# Editing a nanobody against a DUF2288 protein

Our target was a DUF2288 domain-containing protein from Hahellaceae.

Target sequence: MTSDTQAHLAKLLEQTALIHWDELQVHFARGALIRVADNVDLVETALSIVKNDTAAVKGLQALKQLDAPNDDDARAWADQNPEFWALVIAPWVLIQGPIPPKE

Starting nanobody, numbered sequentially along the chain: QVQLQESGGGLVQAGGSLRLSCAASGSTSSLRYMGWYRQAPGKQREFVAISSRTFEYLAGSVKGRFTISRDNAKNTVYLQMNSLEPEDTAVYYCNVRAAGGEYWGQGTQVTVSA

The predicted pose of the binder on its target:
């Protein structure tokens, strides 16, 4: 992995934040959310999208590691208002989670 | 829930070395990123270094002098600090990003005397 790639990943990580569903719902409504599976690295996925690595993105899609939230998800999350790890890669917003509630 | 225990800080002369450790315990099966930030008096907290399973990155101000490493068996991240300068004086904080959220250590003081 090159130093430029590592720097890009670190910058994407710095731009990643915990965001509650009520702030993400607008992006759900416009169809811009991409949900990343919990076993997949969010920041590396974001880099693949930024660099237009279509083979990597298609591979993740084929394994159902990238998906869009559905209406059932949105209804559940509207009630719970959970947090997600979120990263904006315009026009998309990548999310990972939800974060389990604290006990 | 993840608990962090930092160690390895202290007083050292310029040019010297210290090794910071941060051990994670609790729900550690999903530690995604482990790293270090620092805060000098009167300044904002600043990024120092980060380690993931696949990449590592150090801030430009410490590149070549500091290295970051992990011991996955111990869920521990290390910051090896060489060629220390008085400007490195700060409280150093361990930061962990896990599936369950973000966690911060209590901070450990590093003081570099001229």
């Amino acid at each position: 992995m090159t130093s430029d790639t590592q720097a890009h990943l670190a910058k994407l990580l710095e731009q990643t934040a915990l965001i509650h569903w009520d702030e993400l719902q607008v992006h759900f409504a416009r169809g811009a959310l991409i949900r990343v599976a919990d076993n997949v690295d969010l920041v590396e996925t974001a880099l693949s999208i930024v660099k237009n690595d279509t083979a990597a993105v298609k591979g993740l899609q084929a394994l159902k590691q990238l998906d869009a939230p559905n209406d059932d998800d949105a209804r559940a999350w509207a009630d719970q208002n959970p947090e997600f790890w979120a990263l904006v890669i315009a026009p998309w917003v990548l999310i990972q989670g939800p974060i389990p509630p604290k006990e | 829930q993840v608990q962090l225990q930092e160690s390895g800080g202290g007083l050292v002369q310029a040019g010297g070395s210290l090794r910071l450790s941060c051990a994670a315990s609790g729900s550690t099966s999903s530690l995604r990123y482990m790293g270090w930030y620092r805060q000098a008096p009167g300044k904002q907290r600043e990024f120092v270094a980060i380690s993931s399973r696949t990449f590592e990155y150090l801030a430009g101000s410490v590149k070549g002098r500091f290295t970051i490493s992990r011991d996955n068996a111990k869920n521990t991240v290390y910051l090896q600090m060489n060629s220390l300068e008085p400007e490195d004086t700060a409280v150093y904080y361990c930061n962990v990003r896990a599936a369950g959220g973000e966690y911060w250590g209590q901070g450990t003081q590093v003081t570099v005397s001229a």

Every structure and binding effect you will meet here was computed, and none was measured.

## 1. F55Y

We began with F55Y, in the nanobody's CDR2, which was predicted to diminish binding. Phe55 had rested against Met1 and Leu9 of the target, and tyrosine kept both contacts without adding any. Perhaps its hydroxyl paid a price for sitting near greasy side chains with no hydrogen-bond partner. Phenylalanine stayed.

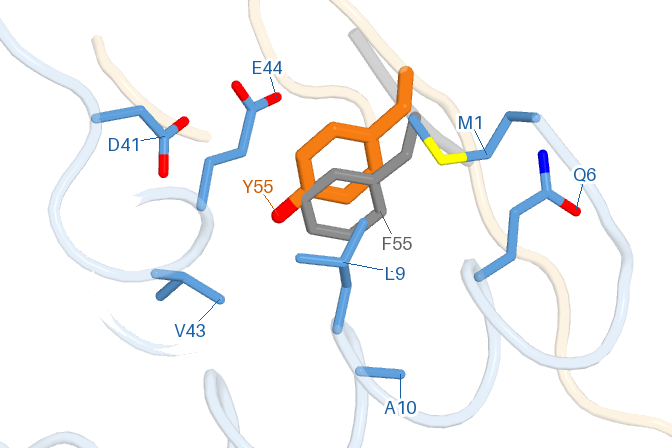
F55Y near target Met1, Leu9, Asp41 and Glu44, with the old side chain in gray, the new one in orange and target residues in blue. Here and below, any dashes link polar atoms that lie close in one sampled model; a bond that most other predictions lack is treated as absent in the text.

## 2. Y57I

With Y57I, also in CDR2, the modelled interaction got stronger. Tyr57 had lain across the target's Gln6, Ala7 and Ala10, whereas isoleucine met Leu9 and Ala10. A compact, branched hydrocarbon plausibly suited this nonpolar helix face better than a phenol ring.

Other contacts shifted too, and may have contributed. The binder's Tyr33 gained packing against target Asp41 and Val43, plus a hydrogen bond to the Val43 backbone. Binder Thr54 stopped packing against target Glu44, and binder Arg97 lost its bond to the backbone of target Thr16. This became the best design so far.

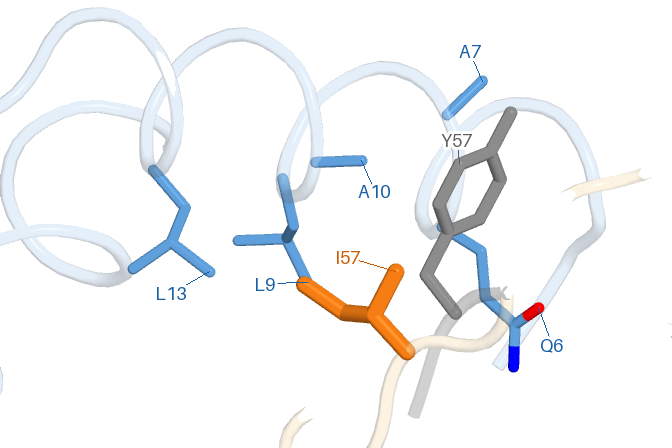
Y57I beside target Gln6, Ala7, Leu9, Ala10 and Leu13.

## 3. A98S

A98S, in CDR3, was superior by the score. Yet alanine and serine made the same backbone hydrogen bond to Trp85, on a strand of the target, so the contacts did not explain the gain. We carried Ser98 forward alongside Ile57.

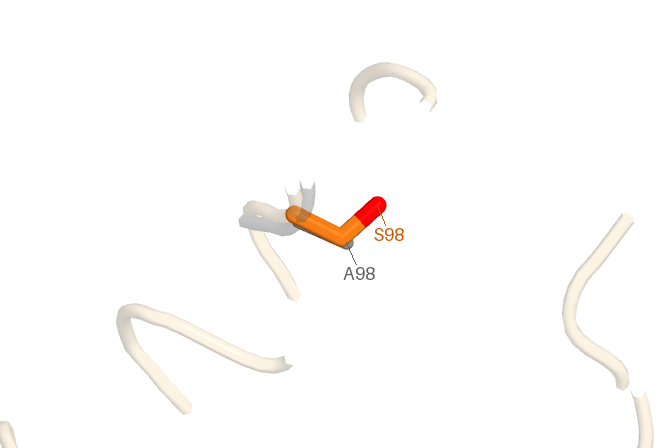
A98S, with no target residue near enough to be drawn.

## 4. F55P

The F55P variant was predicted to bind far worse, and it could not be placed reliably on the target. In the best design so far, Phe55 touched target Met1, Leu9, Val43 and Glu44. Proline removed that broad aromatic surface and restricted the backbone, and either change could have unsettled CDR2. We kept Phe55.

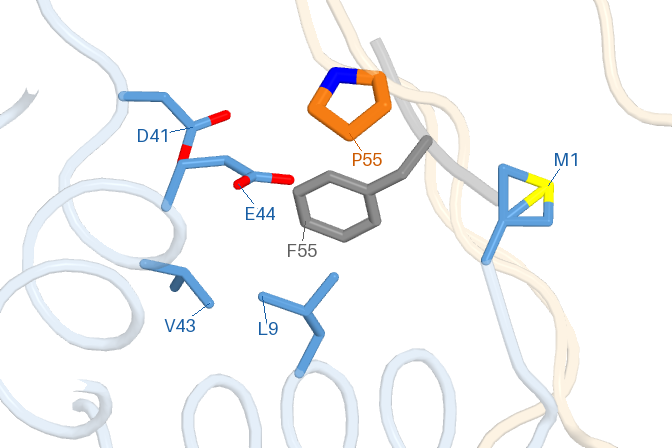
F55P with target Met1, Leu9, Asp41, Val43 and Glu44.

## 5. G100L

G100L left predicted binding about the same. The binder's Gly100, in CDR3, had only grazed the target's Ile99 and Pro100, and leucine settled against that proline. There was evidently room for a side chain, but an extra contact brought no clear benefit, and the edit was not adopted here.

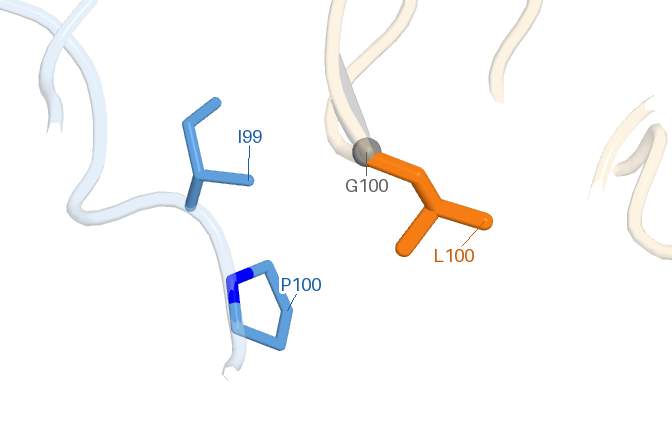
G100L next to target Ile99 and Pro100.

## 6. S52K

S52K was predicted to diminish binding sharply, leaving no trustworthy model of the complex. Ser52, in CDR2, had just brushed target Asp41. You might have expected lysine to welcome an acidic neighbour, but its long side chain may not have fitted where serine did. Serine remained.

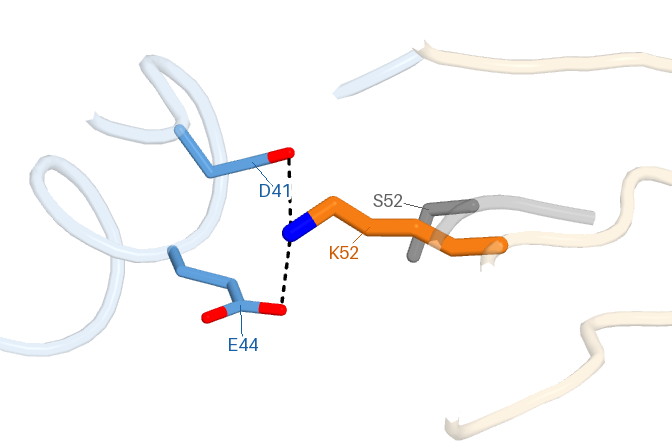
S52K near target Asp41 and Glu44.

## 7. F55Y, E56T and A99L

Now came a combination, F55Y and E56T in CDR2 with A99L in CDR3, and the modelled interaction got much weaker. Tyr55 retained target Met1, Leu9 and Glu44, exchanging Val43 for Asp41. Thr56 preserved the backbone hydrogen bond that Glu56 had made to target Gln6. The binder's Ala99 had skimmed target Ile99 and Pro100, but leucine pressed against target Asp38.

Notice what happened to the binder's Arg32. It gained a hydrogen bond to the backbone of target Val40, but lost its salt bridge with Asp38 and its packing on Gln96. Binder Lys63 also lost a hydrogen bond to target Gln6. Leucine may have disturbed the salt bridge, though this variant could not single out one edit. None was kept.

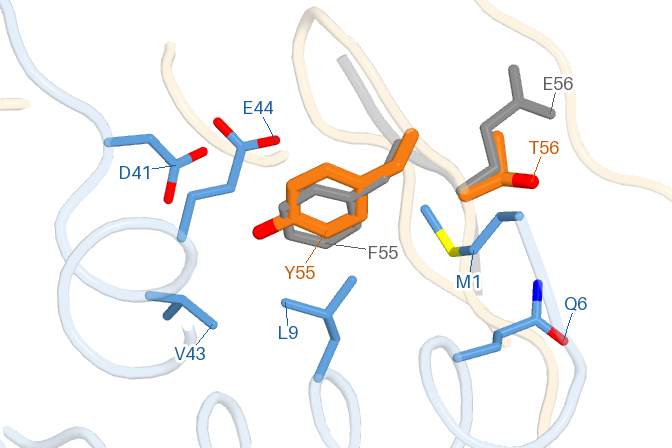
F55Y and E56T with target Met1, Gln6, Leu9, Asp41, Val43 and Glu44.

## 8. R32S, Y33A and G101K

Together, R32S and Y33A in CDR1 and G101K in CDR3 were far inferior by the score, and the binding pose became uncertain. Consider what was removed. Arg32 had paired with target Asp38 and hydrogen-bonded to its backbone and to Gln96. Tyr33 had packed against target Leu13, Asp41 and Val43, hydrogen-bonding to the latter two. Serine and alanine were probably too short to replace that network. Meanwhile, lysine added bulk where Gly101 had lightly touched target Leu18, Trp85 and Ile99. The blame could not be apportioned, and we dropped all three.

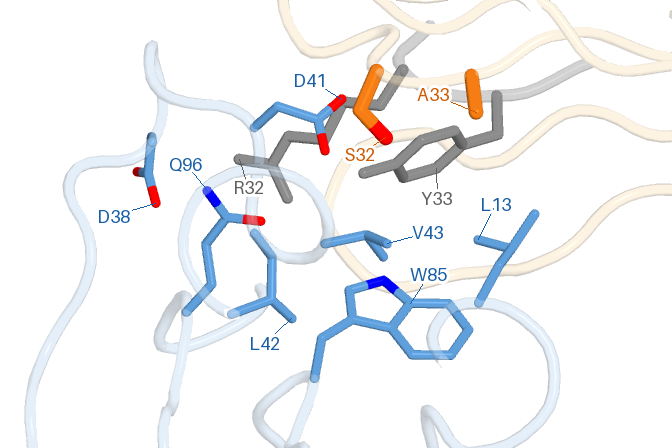
Y33A and R32S with target Leu13, Asp38, Asp41, Val43, Trp85 and Gln96.

## 9. E56T

On its own, E56T made essentially no difference by the score. Both residues hydrogen-bonded to target Gln6 through their backbone, which may be why the side chain mattered little. That also made it a less likely culprit in variant 7. We retained Glu56.

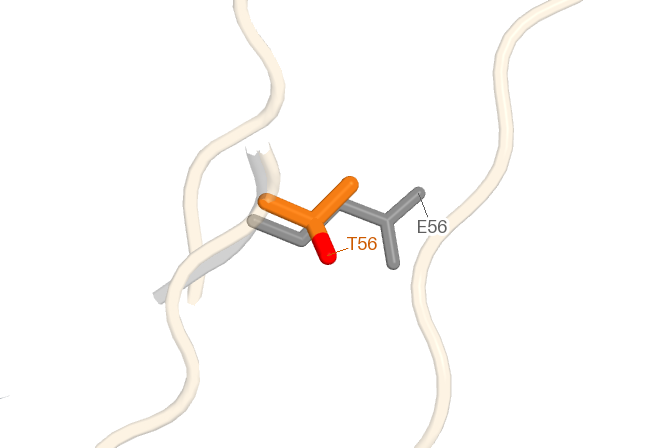
E56T, with no target residue within drawing range.

## 10. R32T, Y33I and F55V

The variant carrying R32T, Y33I and F55V was predicted to bind much worse and yielded no dependable pose. Threonine lacked the charge Arg32 had offered target Asp38. Isoleucine lacked the hydroxyl of Tyr33, which had bonded to target Asp41 and Val43, and valine had less reach than Phe55 toward target Met1 and Leu9. Any of these losses could have mattered, and the set was discarded.

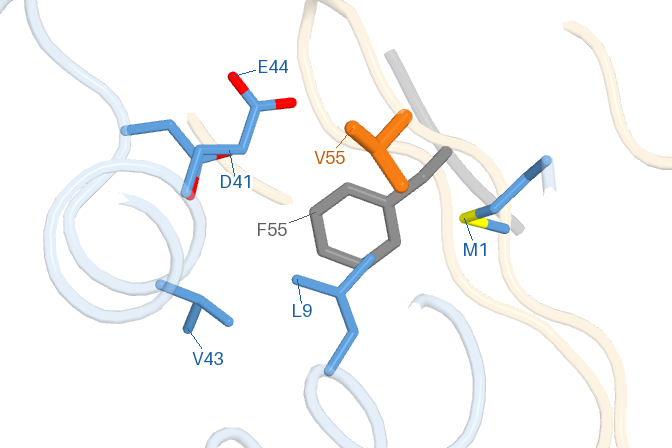
F55V among target Met1, Leu9, Asp41, Val43 and Glu44.

## 11. S98Y, A99M and E102V

S98Y, A99M and E102V, all in CDR3, were predicted to diminish binding greatly, with no convincing placement on the target. Ser98 had held target Trp85 through a backbone hydrogen bond, Glu102 had leaned on the same tryptophan, and Ala99 had made only glancing contact. Enlarging two small residues while shortening the glutamate may have reshaped the loop, but we could not separate the effects. The best design so far stood.

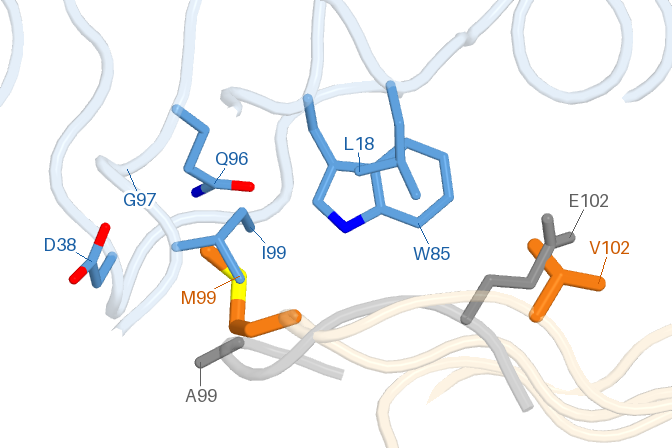
A99M and E102V with target Leu18, Asp38, Trp85, Gln96 and Ile99.

## 12. G101S

With G101S alone, the modelled interaction became far weaker and the pose unreliable. The binder's Gly101 had sat at the edge of contact with target Leu18, Trp85 and Ile99. That even serine was costly suggested either very little room or a backbone shape that favors glycine. Glycine stayed.

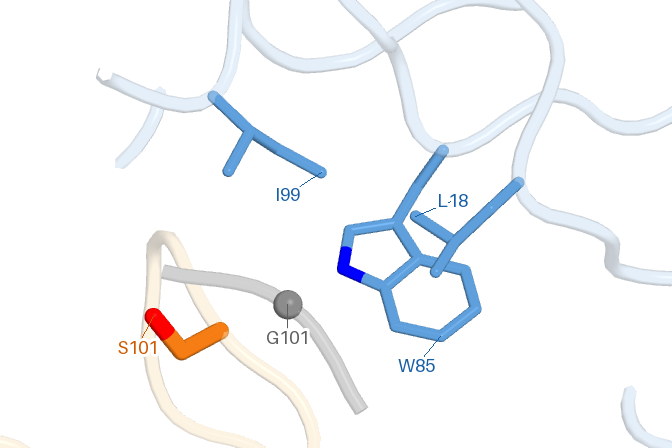
G101S facing target Leu18, Trp85 and Ile99.

## 13. G101F

G101F was far inferior by the score, again without a credible pose. An aromatic ring might seem a natural partner for target Leu18, Trp85 and Ile99. But a small polar residue and a large nonpolar one had now both fared badly, pointing toward a need for glycine itself. That need might also have contributed to variant 8's result. We kept Gly101.

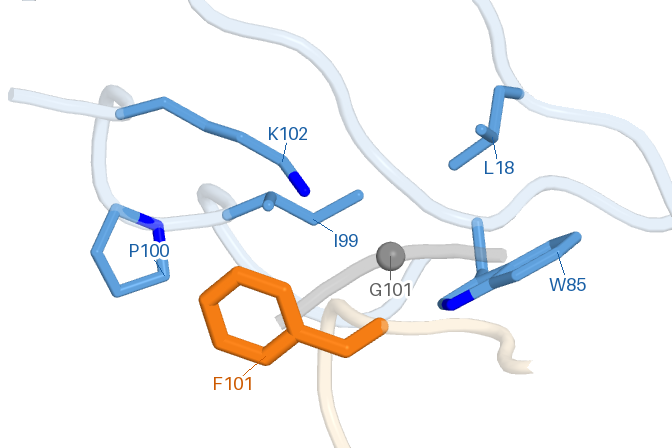
G101F with target Leu18, Trp85, Ile99, Pro100 and Lys102.

## 14. R97S

R97S, in CDR3, was predicted to bind far worse, and the nanobody's position on the target was left in doubt. Arg97 had done two jobs, packing against target Leu13 and Trp85 and hydrogen-bonding to the Leu13 backbone. Arginine combines a long hydrocarbon stem with a polar tip, and serine presumably could not span that distance. Arginine was retained.

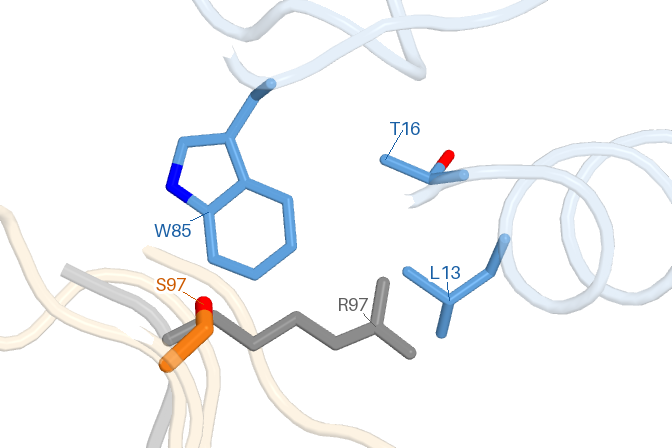
R97S near target Leu13, Thr16 and Trp85.

## 15. A99Y

A99Y made the modelled interaction much weaker. Where alanine had hardly touched the target, tyrosine packed against its Asp38 and Pro100 and hydrogen-bonded to Asp38 and the Pro98 backbone. However, binder Arg32 lost its salt bridge to Asp38 and its packing on Gln96, and binder Tyr33 lost its bond to the target's Val43 backbone.

We had seen the same Arg32 losses with Leu99. The likely lesson was that bulk here competed with CDR1, costing more than the new contacts returned. Ala99 stayed.

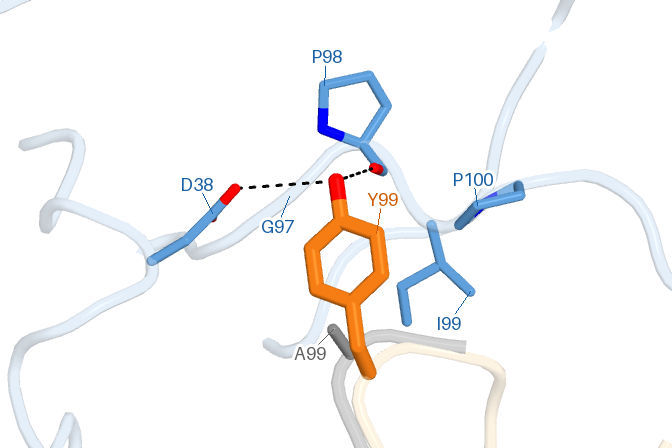
A99Y beside target Asp38, Gly97, Pro98, Ile99 and Pro100.

## 16. F55Y, A99G and G100L

The combination of F55Y, A99G and G100L was predicted to boost binding. Tyr55 kept its packing on target Met1, Leu9 and Glu44, gave up Val43, and both packed against and hydrogen-bonded to Asp41. Binder Thr54 lost its hydrogen bond to target Glu44. In CDR3, Gly99 stayed as lightly engaged as alanine had been, Leu100 rested on target Pro100, and the Arg32 salt bridge survived.

Recall that F55Y alone had been inferior in the starting design, and G100L alone had been neutral. Perhaps the tyrosine hydroxyl now had a useful partner, or glycine helped the loop accommodate leucine. No edit could claim the credit alone, and all three were carried forward.

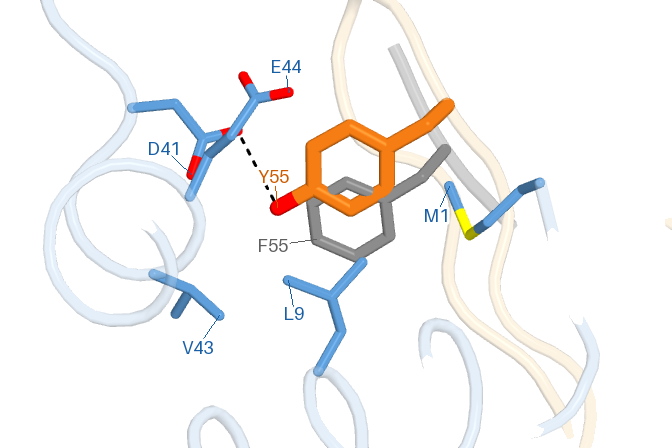
F55Y with target Met1, Leu9, Asp41, Val43 and Glu44.

## What this target wants from a binder

Variant 16 was the overall best. With F55Y, Y57I, A98S, A99G and G100L, it had a confidently modelled interface and was predicted to bind far better than the starting nanobody.

Final sequence: QVQLQESGGGLVQAGGSLRLSCAASGSTSSLRYMGWYRQAPGKQREFVAISSRTYEILAGSVKGRFTISRDNAKNTVYLQMNSLEPEDTAVYYCNVRSGLGEYWGQGTQVTVSA

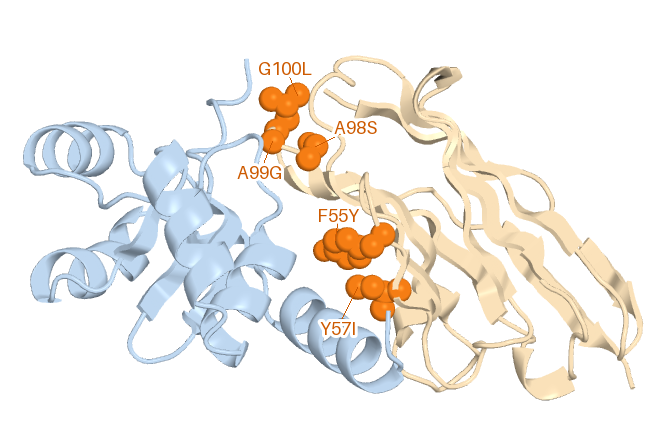
The final complex, with the target in pale blue, the binder in pale orange and side chains that differ from the start as orange spheres.

So, what should you take away? The predictions favored a binder that covered the target's nonpolar Leu9, Ala10, Leu13 and Trp85 while satisfying its acidic Asp38 and Asp41. In CDR1, that meant arginine at 32 for the salt bridge and tyrosine at 33 for packing and hydrogen bonds, although these were only ever changed in groups. In CDR2, it meant a small residue at 52, an aromatic at 55 and isoleucine at 57, with Ile50 against target Leu13. Tyrosine at 55 was favored only in a combination where it hydrogen-bonded to Asp41. Position 56, which bonded through its backbone, accepted either glutamate or threonine.

In CDR3, the predictions favored the long arginine at 97, serine at 98, glycine or alanine at 99 and glycine at 101, with room for leucine at 100 and with Glu102 resting on target Trp85. They argued against lysine at 52, proline at 55, shortening Arg97, replacing Gly101, and bulk at 99 that won new contacts at the expense of the Arg32 salt bridge.